The starting design is a 69-residue minibinder whose three helices and C-terminal loop sit against a bacterial dihydrofolate reductase.

Target sequence: MDIVVYIATSLDGFIADKQGNIDWLINIDNPENSDFGFSEFLSDIDAIVMGRTTFETILSFDIEWPYIQPVFVLSNTMQELPLSLPANVTLMAGTAGEIKNTLNTLGYKRIYIDGGKTVQGFFAEDKVDELIITKIPVVLGEGIPLFISNSNKIEFSHCKTEVYLNSLVKSFYRKKII

Starting binder sequence: MLTEEEKRERFKEFAKEFLKRLEEEYDDINAEAVAKVLAELRKEGKADKEEIKELVKKMLEFGFSFASN

Backbone model:
Amino acid sequence: MDIVVYIATSLDGFIADKQGNIDWLINIDNPENSDFGFSEFLSDIDAIVMGRTTFETILSFDIEWPYIQPVFVLSNTMQELPLSLPANVTLMAGTAGEIKNTLNTLGYKRIYIDGGKTVQGFFAEDKVDELIITKIPVVLGEGIPLFISNSNKIEFSHCKTEVYLNSLVKSFYRKKII
Amino acid sequence: MLTEEEKRERFKEFAKEFLKRLEEEYDDINAEAVAKVLAELRKEGKADKEEIKELVKKMLEFGFSFASN
């Protein structure tokens, strides 16, 4: 069973600028209306794990829920959650290791981790098996990092690279097993 | 009934206004700021539900977390 991270960063490793702005993602000229392989990625995903704030934010937009996969929302408390949840949403708590073990026991094979803080938590416990990073050709200089301090280095092998718009470079990495 | 080109132009105008308000009105752009600006634009008739859905879809296509700050 694999924990998969799928995310875009600046060349220098940030997921948003210092103010939290994402204009550098939204303003990409995309005349073909490509999704850069996202639908294909999701078609191979068995379940999604996301942070509580990410979940609540998407709900607040008052749009059709965007995911058909089972979604596990990480929450250590029931505070401020809606009285009813979308049919495919379940609450879950625990460490990254406990969450991975629980989902493995339930028979899930490929789990997409959504949310910068949630991703950071899985990296901190060395629980990320596959890393898919799209590099946007911009240097932000500072911002909200994808990677924070970690006590141990984690090594990955390159699997493949795809290029979109002759500009966006999406690379696939798998954690090395020692 | 709008053509595909007219829909594209409306979306571009919506996205531009969304980014402008975020930058002008917030020192820290977080999940609450995003939600508030989208609700304001919808209330003002400057965005409809389908345009907001399309914008959210584009952010999700990059794996963007609304909870990062």

Helix 3 supplies much of the interface. Its F62 pairs backbones with target A8 and nestles among hydrophobic side chains, while its L60 rests on target F38, P66 and Y67. Helices 2 and 3 and the terminal loop gather around target F61, and helix 1 reaches target D23 and I26.

All structures and binding effects here come from computation, not measurement. Each candidate makes swaps in the reference, the best binder so far, which is initially the starting design.

## Candidate 1

Problem: What do K49E and L60E, both in helix 3, do to binding?

Solution: They give a predicted loss. Binder E60 hydrogen-bonds to target Y67 and Y112, but gives up leucine's contact with P66 and sits near acidic D114. Binder E49 still touches target I63 and bonds to the backbone of E64, another acid. Charge repulsion may outweigh the new bonds, though neither swap is tested alone.

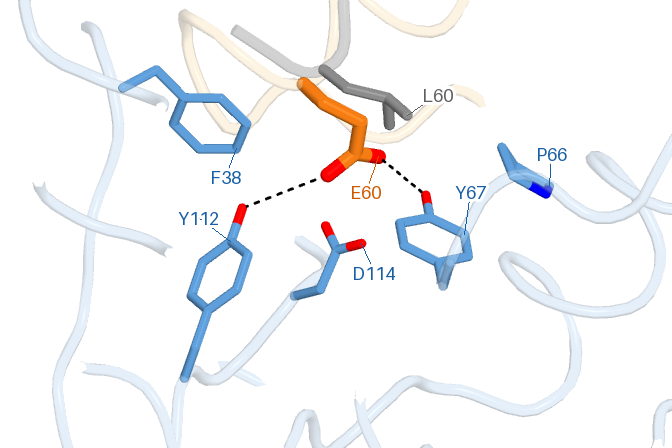
L60E beside target F38, Y67, Y112 and D114, with the old side chain gray, the new one orange and target residues blue. These views use one predicted model apiece and draw its polar contacts as dashes; the description keeps to bonds found in a majority of the models.

## Candidate 2

Problem: How does L19V in helix 1 fare with L38Q in helix 2?

Solution: The pair is predicted to bind far worse. In the reference, binder L19 lies against target D23 and I26, and binder L38 against target F61. Shortening one leucine and making the other polar could weaken both patches, but the candidate cannot be placed reliably, so its contacts are unknown.

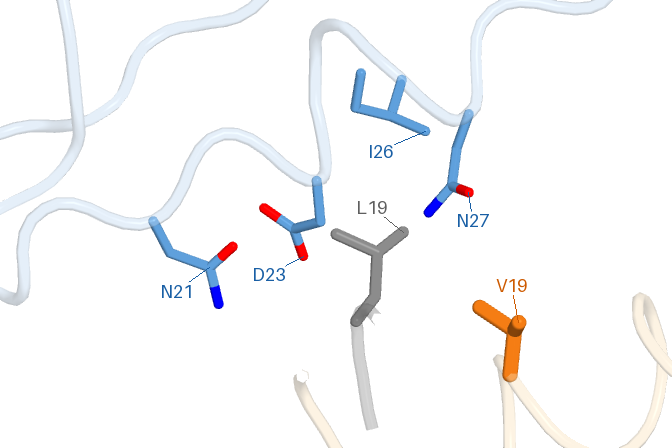
L19V laid onto the reference pose, near target N21, D23, I26 and N27.

## Candidate 3

Problem: What follows from A35V in helix 2 and G63L in the terminal loop?

Solution: A large predicted loss follows. Binder A35 only grazes target S60 and F61, as binder G63 does target Y6, I7, Y112 and D114. Larger side chains may not fit there, although no dependable pose is available to show it.

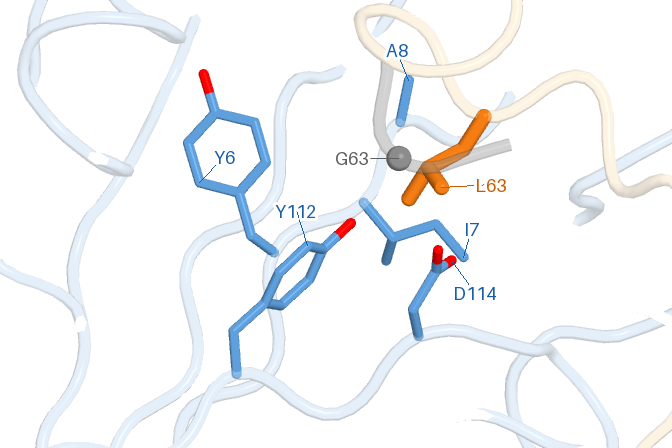
G63L laid onto the reference pose, near target Y6, I7, Y112 and D114.

## Candidate 4

Problem: What happens with L60M in helix 3 and S65V in the terminal loop?

Solution: The result is a predicted gain, and both swaps enter the reference. Binder M60 keeps leucine's partners, target F38, P66 and Y67. Binder V65 trades serine's hydrogen bond to the target G116 backbone for packing against I7 and I15. Either methionine's flexibility or the new hydrophobic contact could be responsible.

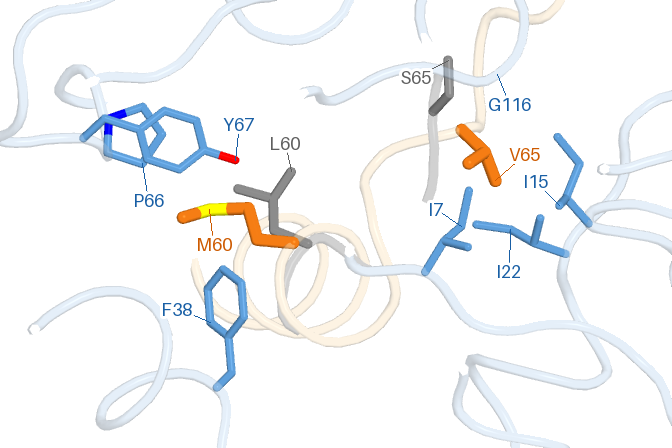
L60M and S65V with target I7, I15, F38, P66, Y67 and G116.

## Candidate 5

Problem: How does the terminal loop respond to F64K?

Solution: Predicted binding is about the same, so the reference stays. Binder F64 touches target T54, T57, I58 and F61. Lysine instead lies along target I7, I15 and L25 and hydrogen-bonds to the A8 backbone, while binder V65 loses its contacts with target I7 and I15. These changes may roughly cancel.

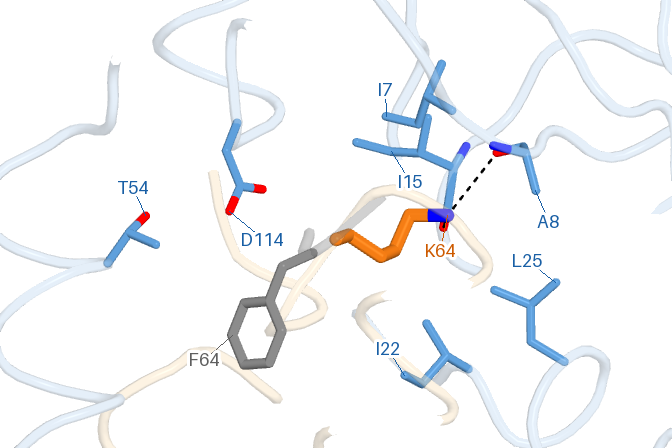
F64K among target I7, A8, I15, L25 and T54.

## Candidate 6

Problem: What is the effect of M60A in helix 3?

Solution: It is expected to hurt. Alanine still touches target F38 but no longer reaches P66 or Y67. Since this swap comes alone, it suggests that the patch needs a side chain long enough to span it.

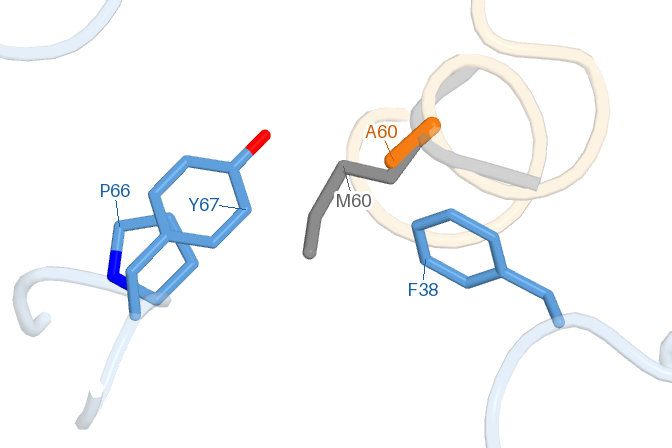
M60A facing target F38, P66 and Y67.

## Candidate 7

Problem: How does M60L perform alongside F66L in the terminal loop?

Solution: This candidate is predicted to bind worse. Binder L60 meets the same target residues as methionine, so those contacts explain little. Binder F66 rests on target I22, whereas L66 merely brushes target T57. The missing ring may matter, but the two effects cannot be separated.

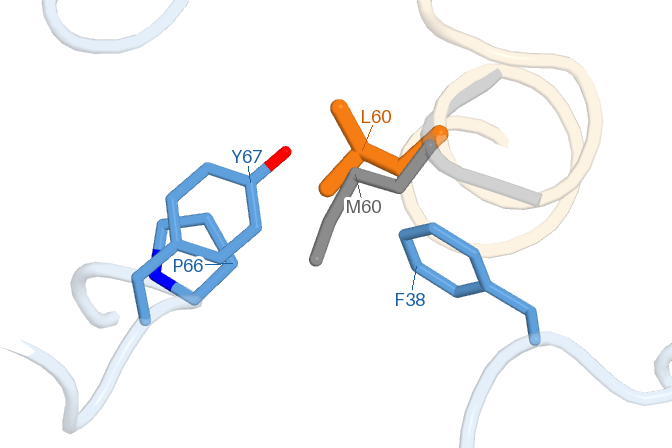
M60L against target F38, P66 and Y67.

## Candidate 8

Problem: What do I52G and M59I do in helix 3?

Solution: They bring a large predicted loss. Binder I52 covers target F61 and I63, while glycine makes no lasting contact. Binder I59 keeps target I22 but loses methionine's reach to F61. Both swaps thus strip packing from the same ring, and glycine may also destabilize the helix.

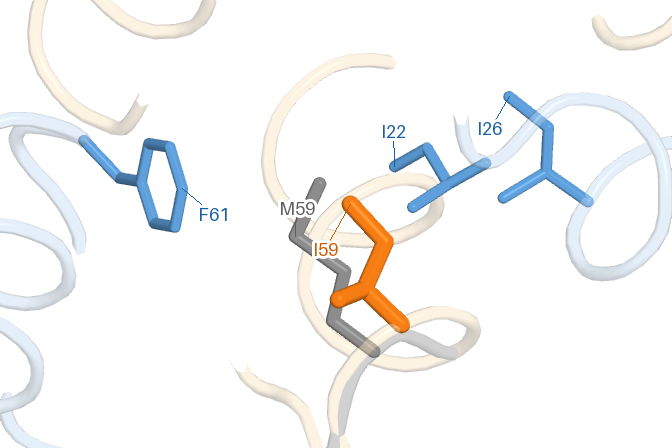
M59I near target I22, I26 and F61.

## Candidate 9

Problem: What comes of L19F in helix 1 with F64M in the terminal loop?

Solution: The pair is predicted to bind better and is carried forward. Binder F19 retains leucine's contacts with target D23 and I26, adds N21 and I22, and makes a backbone hydrogen bond to N21. Binder M64 leaves phenylalanine's site around target T54 and F61 for I7 and G115. The broader ring at binder position 19 plausibly contributes, though neither swap is isolated.

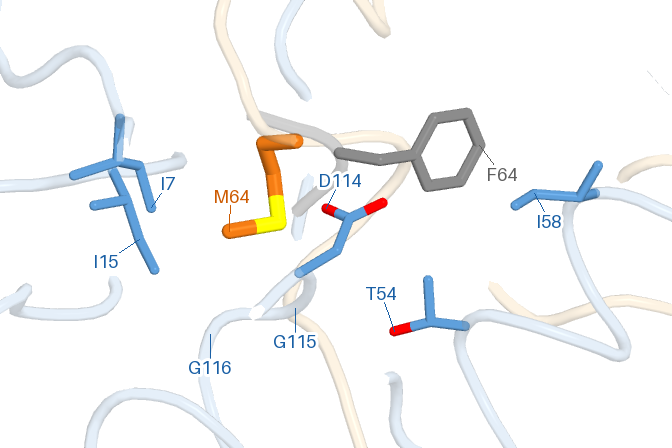
F64M among target I7, T54, I58, D114 and G115.

## Candidate 10

Problem: How do the loop swaps I29V and N69E compare with the reference?

Solution: They leave predicted binding essentially level and are not kept. Binder V29 shifts its packing from target N21 to G20 but preserves the backbone pairing with Q19. Binder E69, like asparagine, only skims target T53 and K117, so its charge probably has little influence.

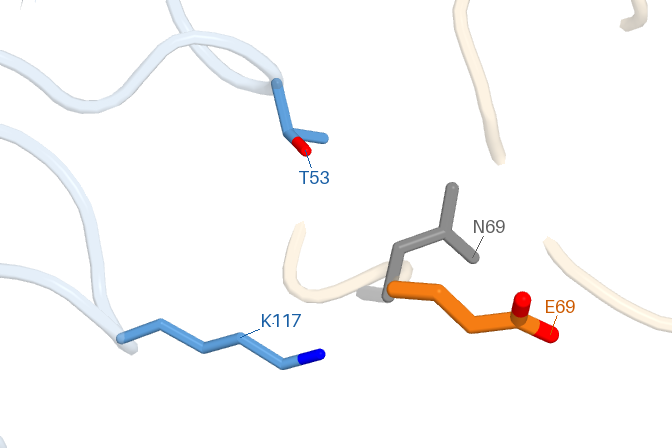
N69E near target T53 and K117.

## Candidate 11

Problem: What happens when A31N in helix 2 accompanies G63V in the terminal loop?

Solution: The combination is expected to hurt badly. Binder position 31 moves from target E56 to T57, and binder V63 now presses on target I7. Elsewhere, binder F19 loses its hold on target N21. Both candidates that replace the glycine fare very poorly, suggesting a need for its small size or backbone freedom, though each carries another swap.

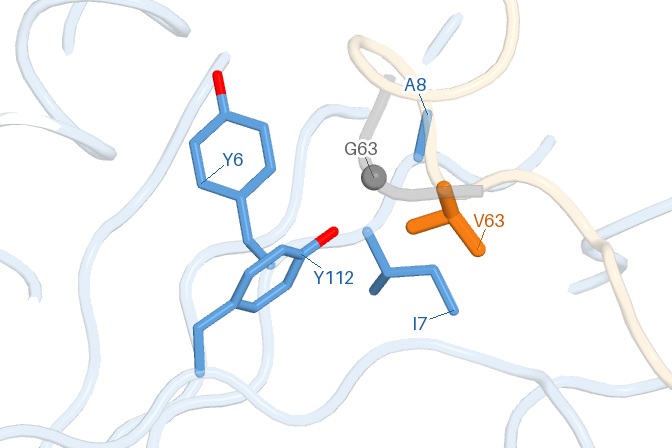
G63V beside target Y6, I7, A8 and Y112.

## Candidate 12

Problem: What do E61L in helix 3 and N69Q at the C-terminus do?

Solution: No clear change is predicted, and the reference stands. Binder L61 removes a negative charge near target D35 and adds F36 to its contacts with D35 and F38. Binder Q69 gains a backbone hydrogen bond to target K117. These contacts look favorable and do not explain the flat result.

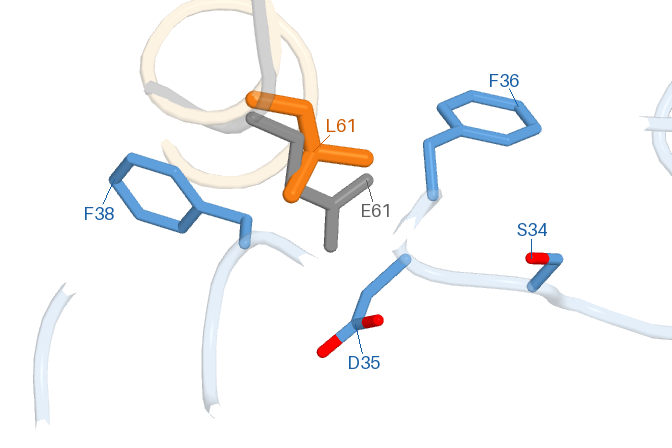
E61L alongside target S34, D35, F36 and F38.

## Candidate 13

Problem: How does the binder fare with F19Y and M64F?

Solution: It is predicted to bind worse. Binder Y19 keeps target N21, I22 and I26 but loses the D23 contact and the backbone bond to N21. Binder F64 finds no stable partner where methionine touches target I7 and G115. Either change could account for the decline.

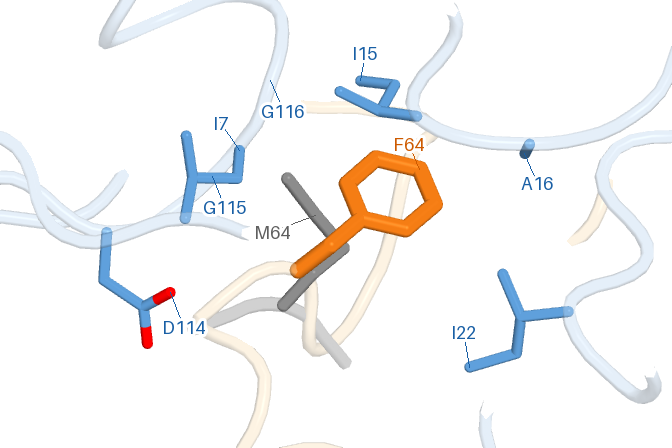
M64F with target I7, I15, D114 and G115.

## Candidate 14

Problem: What results from A31I in helix 2 and F66N in the terminal loop?

Solution: The outcome is a predicted loss. Binder I31 keeps target E56 and adds T57, but binder N66 gives up phenylalanine's packing against target T57 and F61 and scarcely reaches G116. Together with the F66L candidate, this suggests a role for the aromatic ring without isolating it.

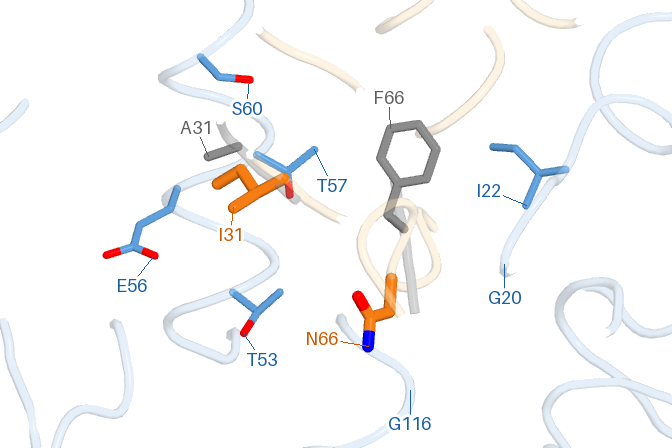
F66N and A31I near target I22, E56, T57 and G116.

## Candidate 15

Problem: What does V65S do in the terminal loop?

Solution: It is expected to help, and serine returns to the reference. Binder V65 leans on target I58, whereas serine touches target I15 and hydrogen-bonds to its backbone. Binder M64 and N69 also gain hydrogen bonds, to target D114 and Q19 respectively, so the loop may settle better. This hints that L60M drives the predicted gain in candidate 4, although the surrounding sequence differs.

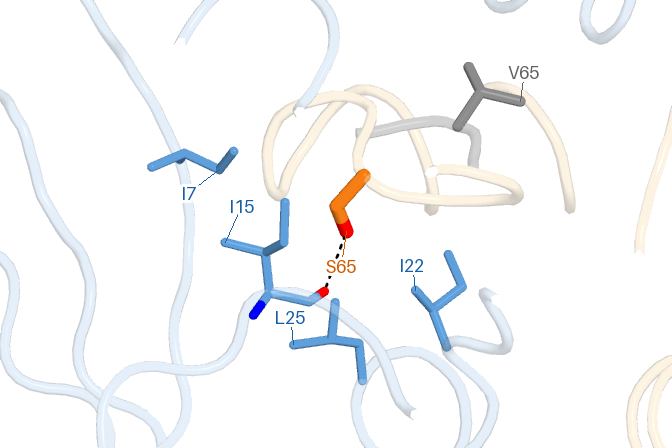
V65S, with the earlier binder laid onto the new pose, near target I7, I15, I22 and L25.

## Candidate 16

Problem: What is the effect of I29R, in the loop between helices 1 and 2?

Solution: A loss is predicted. Arginine hydrogen-bonds to target N21 and the Q19 backbone, but isoleucine's packing on both and its backbone pairing with Q19 disappear. Binder E23 and Y26 also lose their bonds to target Q19. Valine preserves the pairing and is tolerated, so loop geometry may be what counts.

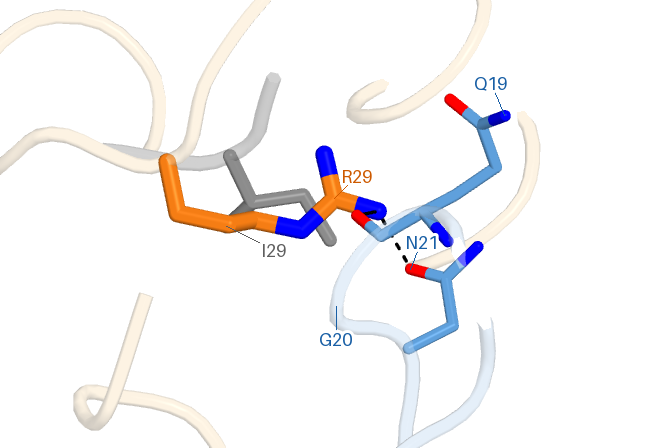
I29R beside target Q19, G20 and N21.

## Candidate 17

Problem: How does L38H in helix 2 affect binding?

Solution: Histidine is expected to hurt. It touches target F61, as leucine does, and adds a hydrogen bond to the S60 backbone. However, binder E23, Y26 and I29 all lose their backbone bonds to target Q19. The polar ring may shift how the binder sits, since the local contacts alone do not explain the result.

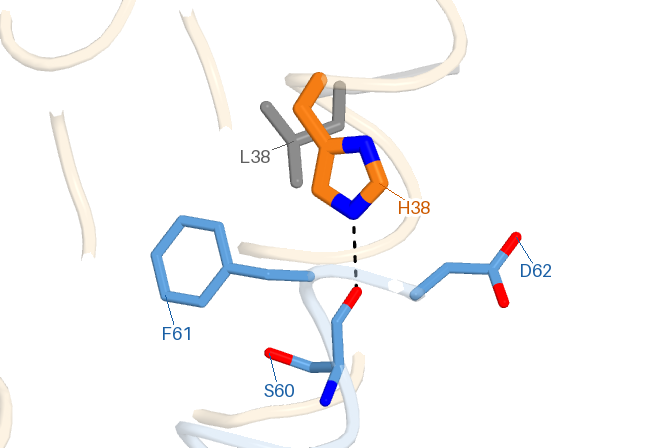
L38H next to target S60, F61 and D62.

## What this target wants

Candidate 15 is the best design overall and is predicted to bind far better than the start, from which it differs by L19F, L60M and F64M.

Final binder sequence: MLTEEEKRERFKEFAKEFFKRLEEEYDDINAEAVAKVLAELRKEGKADKEEIKELVKKMMEFGMSFASN

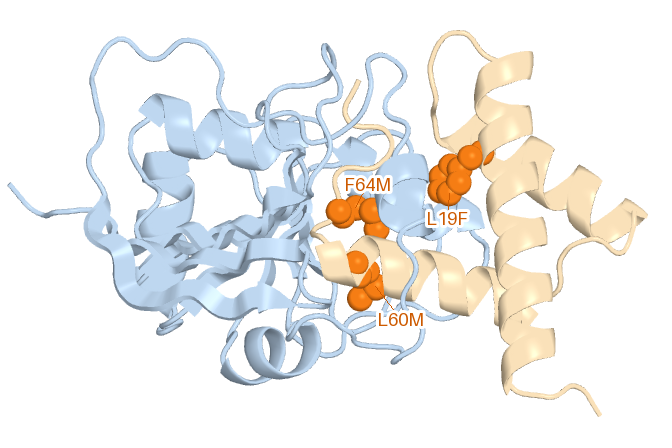
The final complex, with the target pale blue, the binder pale orange and side chains that differ from the start as orange spheres.

The predictions favor hydrophobic cover around target F61, supplied by binder F18, V34, L38, I52, V56, M59 and F66. They also favor a long nonpolar side chain at binder position 60, probably methionine, to span target F38, P66 and Y67. Binder F19, lying over target N21, I22, D23 and I26, does well in combination with a flexible methionine at binder position 64. Binder F62 looks like an anchor at target A8, though no swap tests it.

Hydrogen bonds involving the backbone complete the modelled interface. A small polar serine suits binder position 65 beside target I15, and isoleucine or valine at binder position 29 maintains the pairing with target Q19. Binder positions 61 and 69 tolerate the swaps tried.

In the binder, the predictions argue most directly against alanine at 60, arginine at 29 and histidine at 38. Paired swaps also suggest keeping glycine at 63 and phenylalanine at 66, preserving the reach of positions 52 and 59, and avoiding acidic side chains near target E64 and D114.